# Fitting a nanobody to the helices of an S23 ribosomal protein

The site on this target, an S23 ribosomal protein from the PVC group, poses a problem of mixed chemistry. Its helices place oily leucine, valine and alanine side chains among glutamines and charged residues. A binder must cover the oily parts without stranding polar groups away from water.

The binder here is a 116-residue nanobody. Nothing was measured for binding, and every structure and outcome below is a computer prediction.

Target sequence: MTQGYRQLEVWKQGKQIAVQIYRITNGPPWDRDWGLRDQVRRAAVSIPSNIGEGDARGSNRDSIRFFRIALGSLAELETQLEIAQEIGYLPPDQLRQLAVDLQLLGARLGALIRSRSDT

Starting nanobody: EVQLVESGGGLVQAGGSLRLFCAASGFTFSDEIGAWLRQAPGKRREWVALIDEDGDIVYADSVKDRFTISRDNAKNTVSLQMNSLKPEDTAIYFCARSRSILTVLWGQGTQVTVSS

Modelled complex:
């Protein structure tokens, strides 16, 4: 079923982002700023968590609500990563790659929401 | 060696059309997300269109109904047909592929300039 696999692929992408955020934020300078580290990790984990919760729902309306929460967490993470780059915690090249990763995830998640809205 | 080469950029008047091409080596687009991004002067690099491994397509709202992304699996290329071009479409256009996080690769880009 291609619909189920698309939700799985979007979920996998979100999970990969969360894992990479943990790897990126492991060690200096992040280990000296637990506040920002905790915030980016929380936003990153919230993305796949809400995609998975939306997938588990019994109606398209409920699914869309959780997918939109995931989009909100994605925007939050983008903001926090820009802050991190501006204060020197994240190399510019790495932010550029992550920004594209997040943009592509957001586009796919938006397409998923639209497909669920048509039913 | 993984490589992406963009071509087809140039100067065009508003209302005109261009077709961009991206040739890939070292990987197969049919197994990955192919995308076009653009970067206007003073702005962040932003996605424009994507085509995933199943052939599903998503466009940014600003180019929907004007731009068409396509993939030729036999030639291992991705292209972007750009119609009804506007001055705000002026940017360097990058072809990108993505398999997983932090594996995004893009080429050197091709300049598109739309004069009014």
């Amino acid at each position: 079923m291609t619909q189920g696999y698309r939700q799985l692929e979007v979920w996998k992408q979100g999970k990969q982002i969360a894992v990479q955020i943990y790897r990126i934020t492991n060690g200096p300078p992040w280990d000296r700023d637990w506040g920002l580290r905790d915030q980016v990790r929380r936003a990153a984990v919230s993305i796949p968590s809400n995609i998975g919760e939306g997938d588990a729902r019994g109606s398209n309306r409920d699914s869309i609500r959780f997918f939109r929460i995931a989009l909100g967490s994605l925007a939050e993470l983008e903001t926090q990563l820009e802050i991190a780059q501006e204060i020197g915690y994240l190399p510019p090249d790495q932010l550029r790659q992550l920004a594209v990763d997040l943009q592509l995830l957001g586009a796919r998640l938006g397409a998923l929401i639209r497909s669920r809205s048509d039913t | 060696e993984v490589q992406l080469v963009e071509s087809g950029g140039g100067l065009v008047q508003a209302g005109g059309s261009l077709r961009l091409f991206c040739a890939a080596s070292g990987f197969t687009f049919s197994d990955e997300i192919g995308a076009w991004l653009r970067q206007a002067p003073g702005k962040r690099r932003e996605w424009v269109a994507l085509i995933d491994e199943d052939g599903d397509i998503v466009y940014a709202d600003s180019v929907k109904d004007r731009f068409t992304i396509s993939r030729d699996n036999a030639k291992n290329t991705v292209s972007l047909q750009m119609n009804s071009l506007k001055p705000e479409d002026t940017a360097i256009y990058f072809c990108a592929r993505s398999r997983s996080i932090l594996t995004v690769l893009w080429g050197q880009g091709t300049q598109v300039t739309v004069s009014s």

Numbering runs sequentially along each chain rather than following an antibody scheme. Edits are always in the binder, and CDR1, CDR2 and CDR3 are its variable loops. Each variant is built from and compared with the running best, initially the starting nanobody.

## V58R

What happens when a CDR2 valine becomes arginine?

Result: The variant ranks far lower and is discarded. V58 rests against target A107 and A111, whereas the arginine variant has no reliable docked position. A long, charged side chain probably suits this small nonpolar patch poorly, especially beside the target's positive R108.

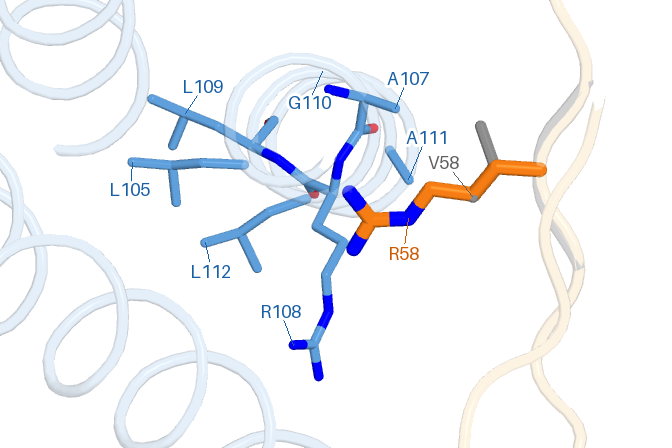
V58R overlaid on the earlier pose near target A107, R108 and A111, with the old side chain gray, the new one orange and target residues blue. In every panel, a dashed line is a polar contact in that particular model; the discussion ignores those that don't recur across predictions.

## L50I, D54Y, L102W and V104L

How do two CDR2 edits fare alongside two larger CDR3 side chains?

Result: Predicted affinity decreases sharply, and the running best stands. Beforehand, L102 meets target Q20 and L98, V104 covers V100, L50 grazes the surface and D54 has no steady partner. The variant cannot be placed with confidence. Crowding at CDR3 is plausible, but no edit can be singled out.

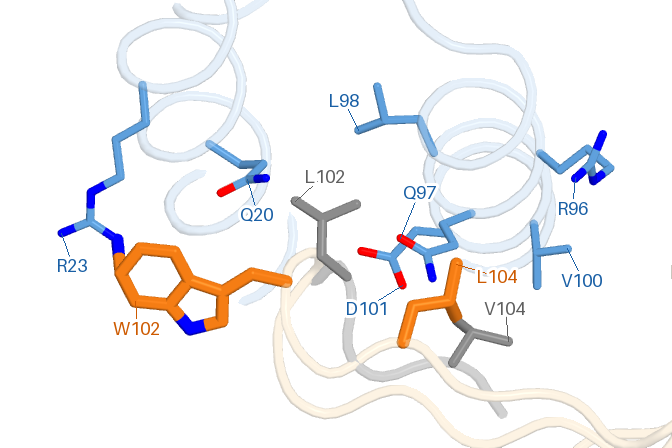
L102W and V104L with target Q20, Q97, L98, V100 and D101.

## S98K

What does lysine do in place of a CDR3 serine?

Result: It is predicted to be very harmful and is not kept. S98 only brushes target D101 and L104. Lysine might seem a partner for the aspartate, but no dependable pose emerges, perhaps because its charge would also lie beside the leucine.

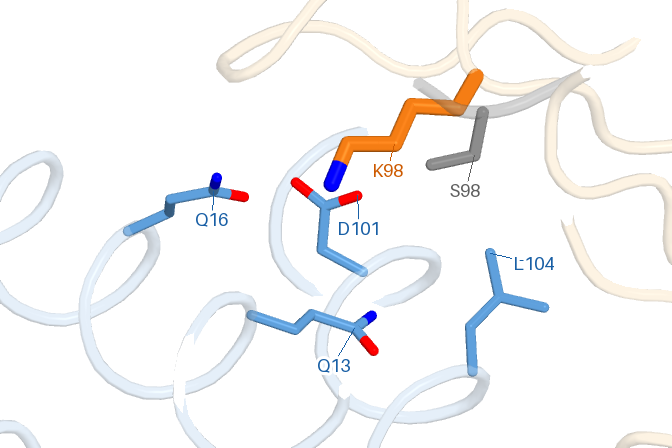
S98K with target Q13, Q16, D101 and L104.

## I33L, G34I, V58I and I101N

What follows from editing all three loops together?

Result: The variant ranks higher and becomes the running best, with all four edits carried forward. L33 keeps the contact with target R108, while I58 adds R108 to the A107 and A111 that valine reached. Position 34 has no steady contact either way. N101 gives up isoleucine's broad packing and only skims Q16.

Elsewhere, binder A35 and W47 settle against target L104, while L102 loses its contact with L98 and its backbone hydrogen bond to D101. Better coverage of the helix around L104 and R108 may outweigh the losses, though no edit is isolated.

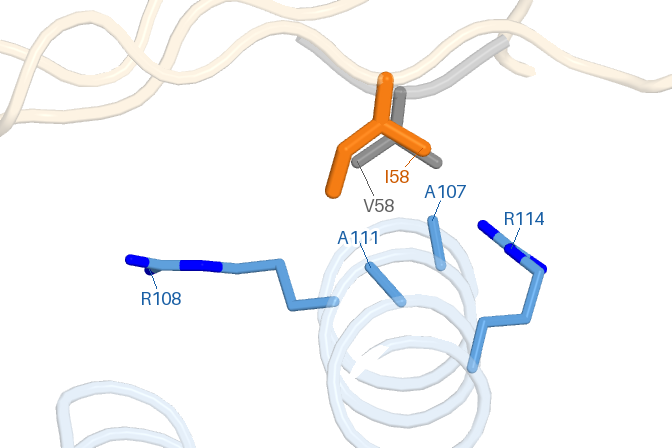
V58I with target A107, R108, A111 and R114.

## L33Q

How does glutamine compare with leucine in CDR1?

Result: Computed binding goes down steeply, so L33 stays. Q33 keeps leucine's contact with target R108 and adds a hydrogen bond to it. However, binder E53 loses its salt bridge to that arginine, and W47 loses both its backbone hydrogen bond to Q103 and its contact with L104. The new bond seems to come at the expense of the surrounding interface.

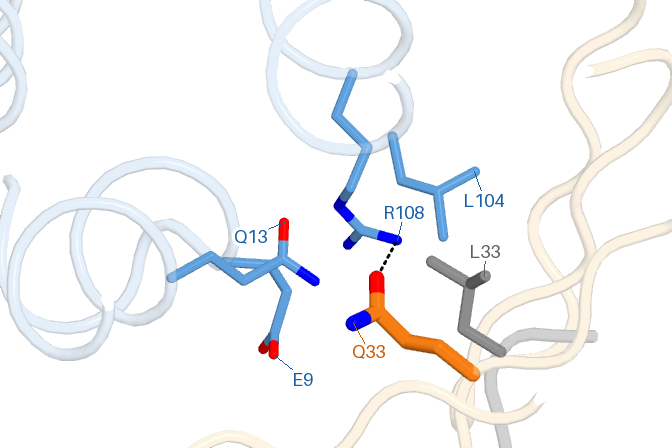
L33Q with target E9, Q13, L104 and R108.

## S98W

What happens when the CDR3 serine becomes tryptophan?

Result: This variant is predicted to bind better, and W98 joins the running best. Where serine made glancing contacts, tryptophan lies against target Q13, D101, L104 and L105 and hydrogen-bonds to D101. Its broad ring and NH group plausibly satisfy the leucines and the aspartate at once.

Binder L102 also gains contact with Q16, I17 and D101. The net gain comes despite A35 easing off L104, and V104 losing its hold on Q97 and V100.

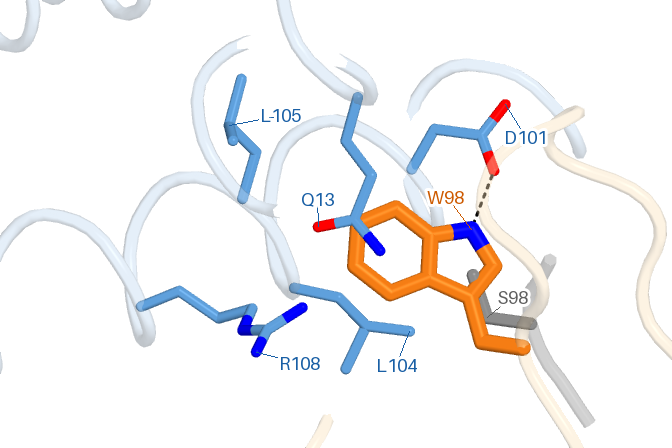
S98W with target Q13, D101, L104, L105 and R108.

## A35P, D56M and L102P

What is the effect of prolines in CDR1 and CDR3, plus methionine in CDR2?

Result: The combination ranks much lower and is dropped. P35 sits more firmly against target L104 than alanine did, but M56 trades a salt bridge with R6 for simple packing. P102 loses leucine's contacts with Q16, I17 and D101, and W98 leaves L105. Any of these losses could contribute.

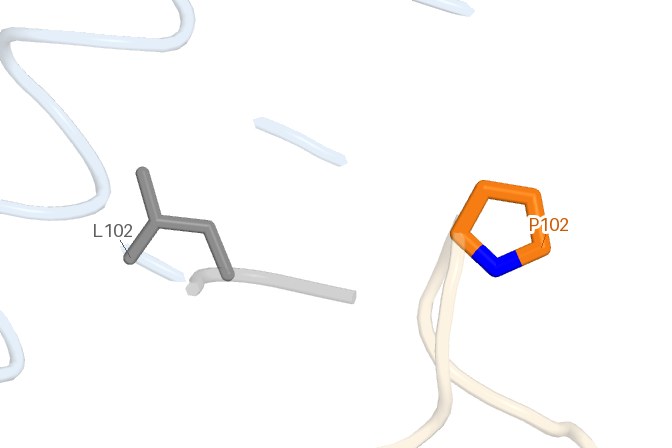
L102P with the old binder overlaid on the new pose and no target residue near enough to draw.

## D31G, D54R and V104T

How does the design respond to replacing two aspartates and a CDR3 valine?

Result: Predicted affinity increases, and all three edits enter the running best. V104 had only a faint contact with target D101, whereas T104 hydrogen-bonds to Q97. Threonine's hydroxyl on a valine-sized frame may suit this polar spot.

Neither G31 nor R54 has a steady target contact, although D54 had grazed Y5. The binder's charge also becomes more positive, so the hydrogen bond cannot take sole credit.

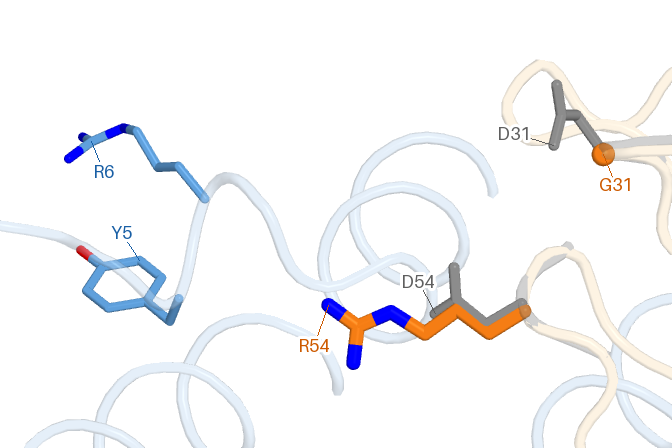
D54R and D31G with target Y5 and R6.

## L50T, I58L and S100D

What comes of two CDR2 edits and an aspartate in CDR3?

Result: The variant is predicted to bind far worse and is set aside. In the running best, L50 skims target L104 and A107, I58 spans A107, R108 and A111, and S100 hydrogen-bonds to E9 while touching K12. The variant yields no trustworthy pose. Repulsion between D100 and E9 is one possibility, and altered CDR2 shape is another.

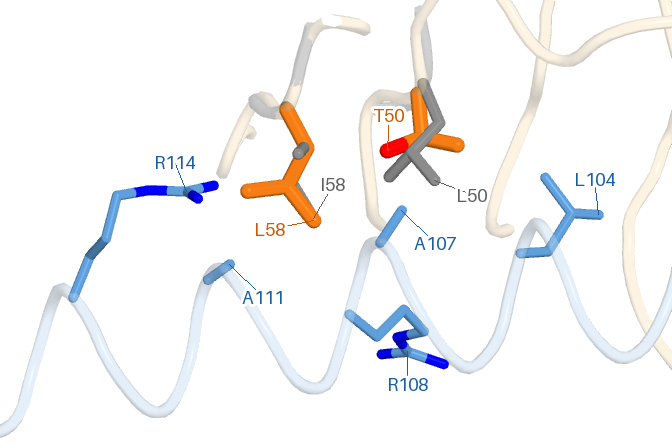
I58L and L50T overlaid on the earlier pose near target L104, A107, R108 and A111.

## L33M, W98N, R99I and S100G

How does methionine in CDR1 fare with three consecutive CDR3 edits?

Result: Computed binding goes down, leaving the running best unchanged. M33 reaches target L104 as well as R108, but N98 retains only light contact with Q13 and D101. I99 loses arginine's faint touch on Q13, and G100 exchanges the E9 hydrogen bond for a backbone bond to Q16. Losing the tryptophan's coverage is a likely contributor.

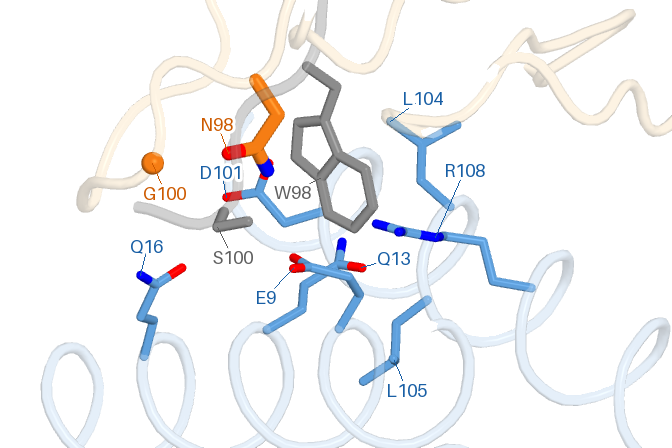
W98N and S100G with target E9, Q13, Q16, D101, L104 and L105.

## L33N

What does asparagine do at this CDR1 position?

Result: The edit is predicted to be strongly harmful, and leucine remains. N33 only brushes target Q13 and R108. Binder L50 and W98 pick up contact with R108, while L102 loses Q13. Together with L33Q, this suggests that a nonpolar side chain fits against the arginine's hydrocarbon stem better than an amide does.

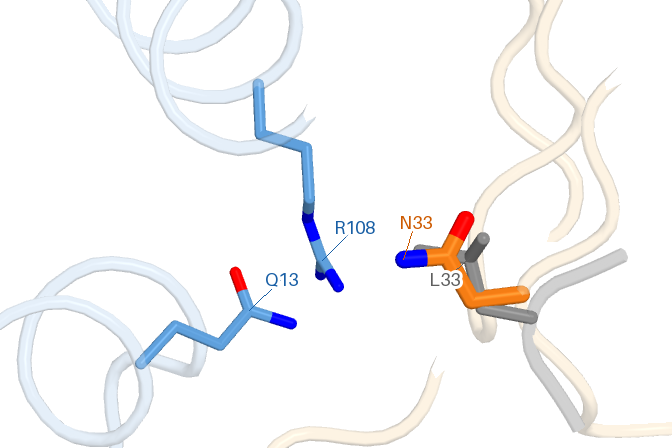
L33N with target Q13 and R108.

## L102V

What changes when a CDR3 leucine is shortened to valine?

Result: Predicted affinity decreases greatly, so L102 is retained. Leucine touches target Q13, Q16, I17 and D101, while valine holds none of them steadily. Being nonpolar is apparently not enough here, and leucine's reach and shape seem to matter.

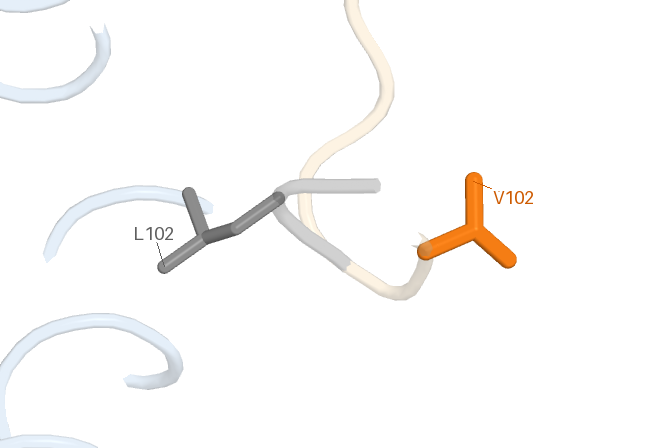
L102V with the old binder overlaid on the new pose and no target residue within drawing range.

## L50R, D52S, I58M and T104I

How do three CDR2 edits combine with isoleucine in CDR3?

Result: The variant ranks far below the running best and is discarded. Its pose is too uncertain for contacts to be read. The edits replace I58 on the alanine patch, remove the hydroxyl that bonds to target Q97 and make the region near R108, which D52 had grazed, more positive. Their separate effects are unknown.

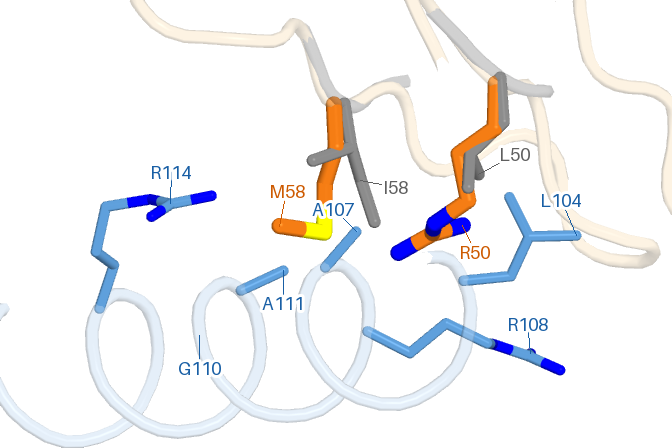
I58M and L50R overlaid on the earlier pose near target L104, A107, R108 and A111.

## L33M, R54D, W98N and R99D

What if L33M and W98N accompany two arginine-to-aspartate swaps?

Result: This set is predicted to bind worse and is not adopted. M33 again adds target L104, N98 again gives up the ring's packing and hydrogen bond, and binder I58 loses A107. Neither aspartate finds a steady partner. The recurring pattern points toward W98N, but does not separate it from L33M.

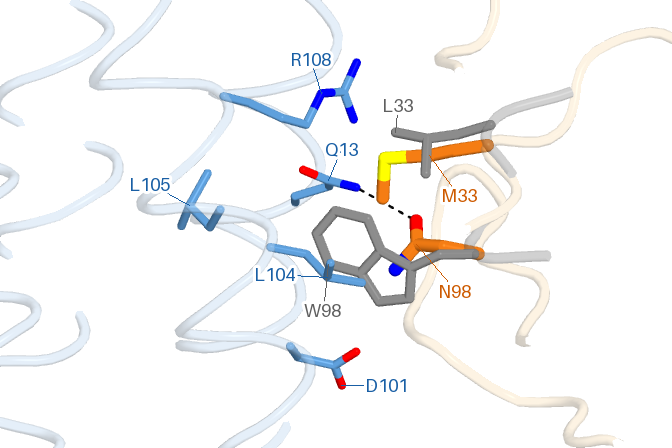
W98N and L33M with target Q13, D101, L104, L105 and R108.

## A35I

What is the effect of enlarging a CDR1 alanine to isoleucine?

Result: Computed binding goes down a long way, so A35 stays. Alanine lightly touches target L104, yet the larger isoleucine makes no steady target contact. Although binder L33 gains L104, W47 loses it, and W98 loses its packing with D101 and L105. The added bulk may disturb both tryptophans.

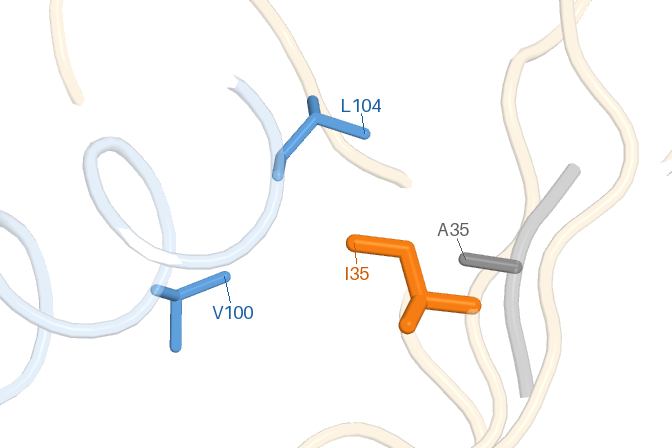
A35I with target V100 and L104.

## L50V, R99F, L102G and T104E

How does a CDR2 valine fare with three CDR3 replacements?

Result: Together they are predicted to be highly harmful, and none is kept. No convincing complex emerges. L50 and R99 had only marginal contacts, but glycine removes the L102 side chain, and glutamate replaces the partner of target Q97 with a negative charge near D101. Either change could matter.

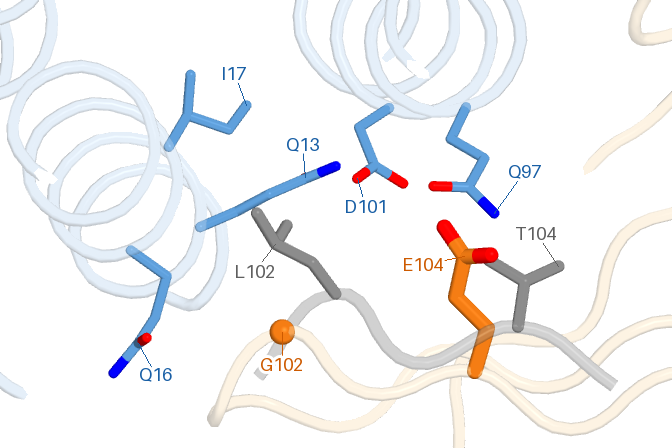
L102G and T104E with target Q13, Q16, I17, Q97 and D101.

## L33V, D52Y, L102P and T104S

What happens with valine in CDR1, tyrosine in CDR2, and proline and serine in CDR3?

Result: The variant ranks much lower, and the running best holds. The docking is uncertain, so new contacts cannot be assigned. Serine keeps a hydroxyl, but the leucines facing target R108 and I17 are both gone. That fits the earlier single edits at 33 and 102 without identifying a cause.

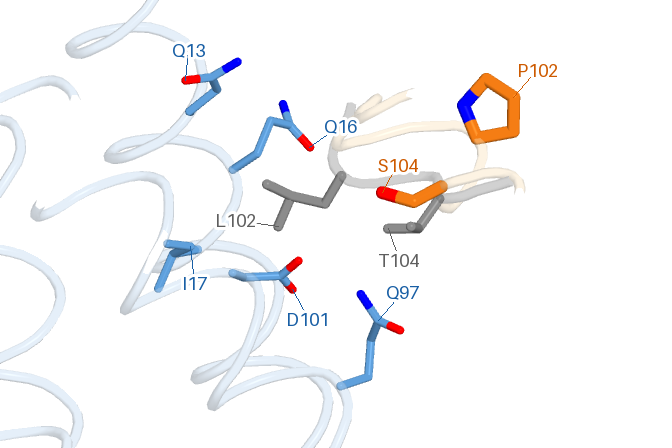
L102P and T104S overlaid on the earlier pose near target Q13, Q16, I17, Q97 and D101.

## E32Q, W98N and S100G

How do W98N and S100G fare beside a glutamine in CDR1?

Result: Predicted affinity decreases heavily, and the variant is dropped. Position 32 has no steady target contact before or after. N98 keeps a hydrogen bond to target D101 and contact with L104, but loses Q13 and L105. G100 gives up E9 and K12. Preserving the D101 bond appears insufficient when these other contacts go.

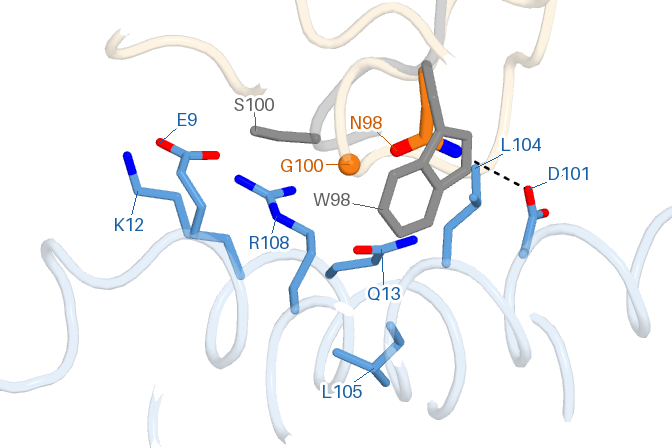
W98N and S100G with target E9, K12, Q13, D101, L104 and L105.

## The best design

The overall best carries D31G, I33L, G34I, D54R, V58I, S98W, I101N and V104T. It ranks far higher than the starting nanobody, and its interface is predicted with confidence.

Final sequence: EVQLVESGGGLVQAGGSLRLFCAASGFTFSGELIAWLRQAPGKRREWVALIDERGDIIYADSVKDRFTISRDNAKNTVSLQMNSLKPEDTAIYFCARWRSNLTTLWGQGTQVTVSS

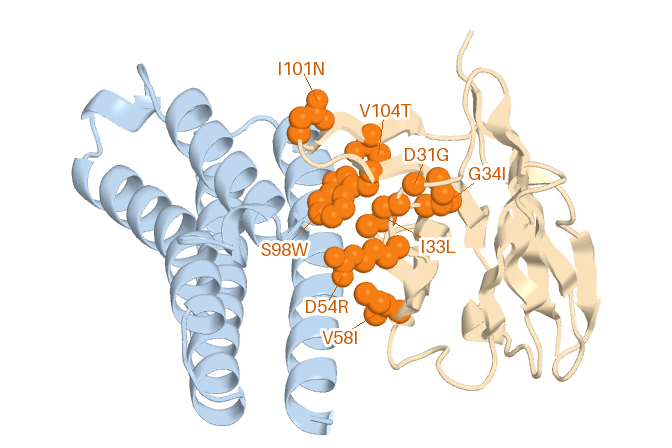
The final complex, with the target pale blue, the binder pale orange and side chains that differ from the start as orange spheres.

## What this target wants from a binder

The predictions favor shaped, largely nonpolar side chains against the helices. Single edits give the clearest support to tryptophan at binder position 98, covering target L104 and L105 while bonding to D101; leucine at 102, reaching Q13, Q16 and I17; leucine at 33, against R108; and a small alanine at 35.

Isoleucine at 58 on the A107 and A111 patch, and threonine at 104 bonding to Q97, are favored only as parts of combined edits. Binder S100 hydrogen-bonds to target E9, and E53 pairs with R108. The framework, never edited, contributes too: W47 lies along target Q103, L104 and A107, the backbones of R45 and W47 bond to Q103, L37 and W106 cover V100, and R44 pairs with E78.

The predictions argue against arginine at 58, lysine at 98, amides at 33, shortening L102 and added bulk at 35. Every variant that alters L50 or carries N98 also ranks lower, though always with other edits present. A new hydrogen bond or nonpolar contact is most promising when it leaves the neighboring packing intact.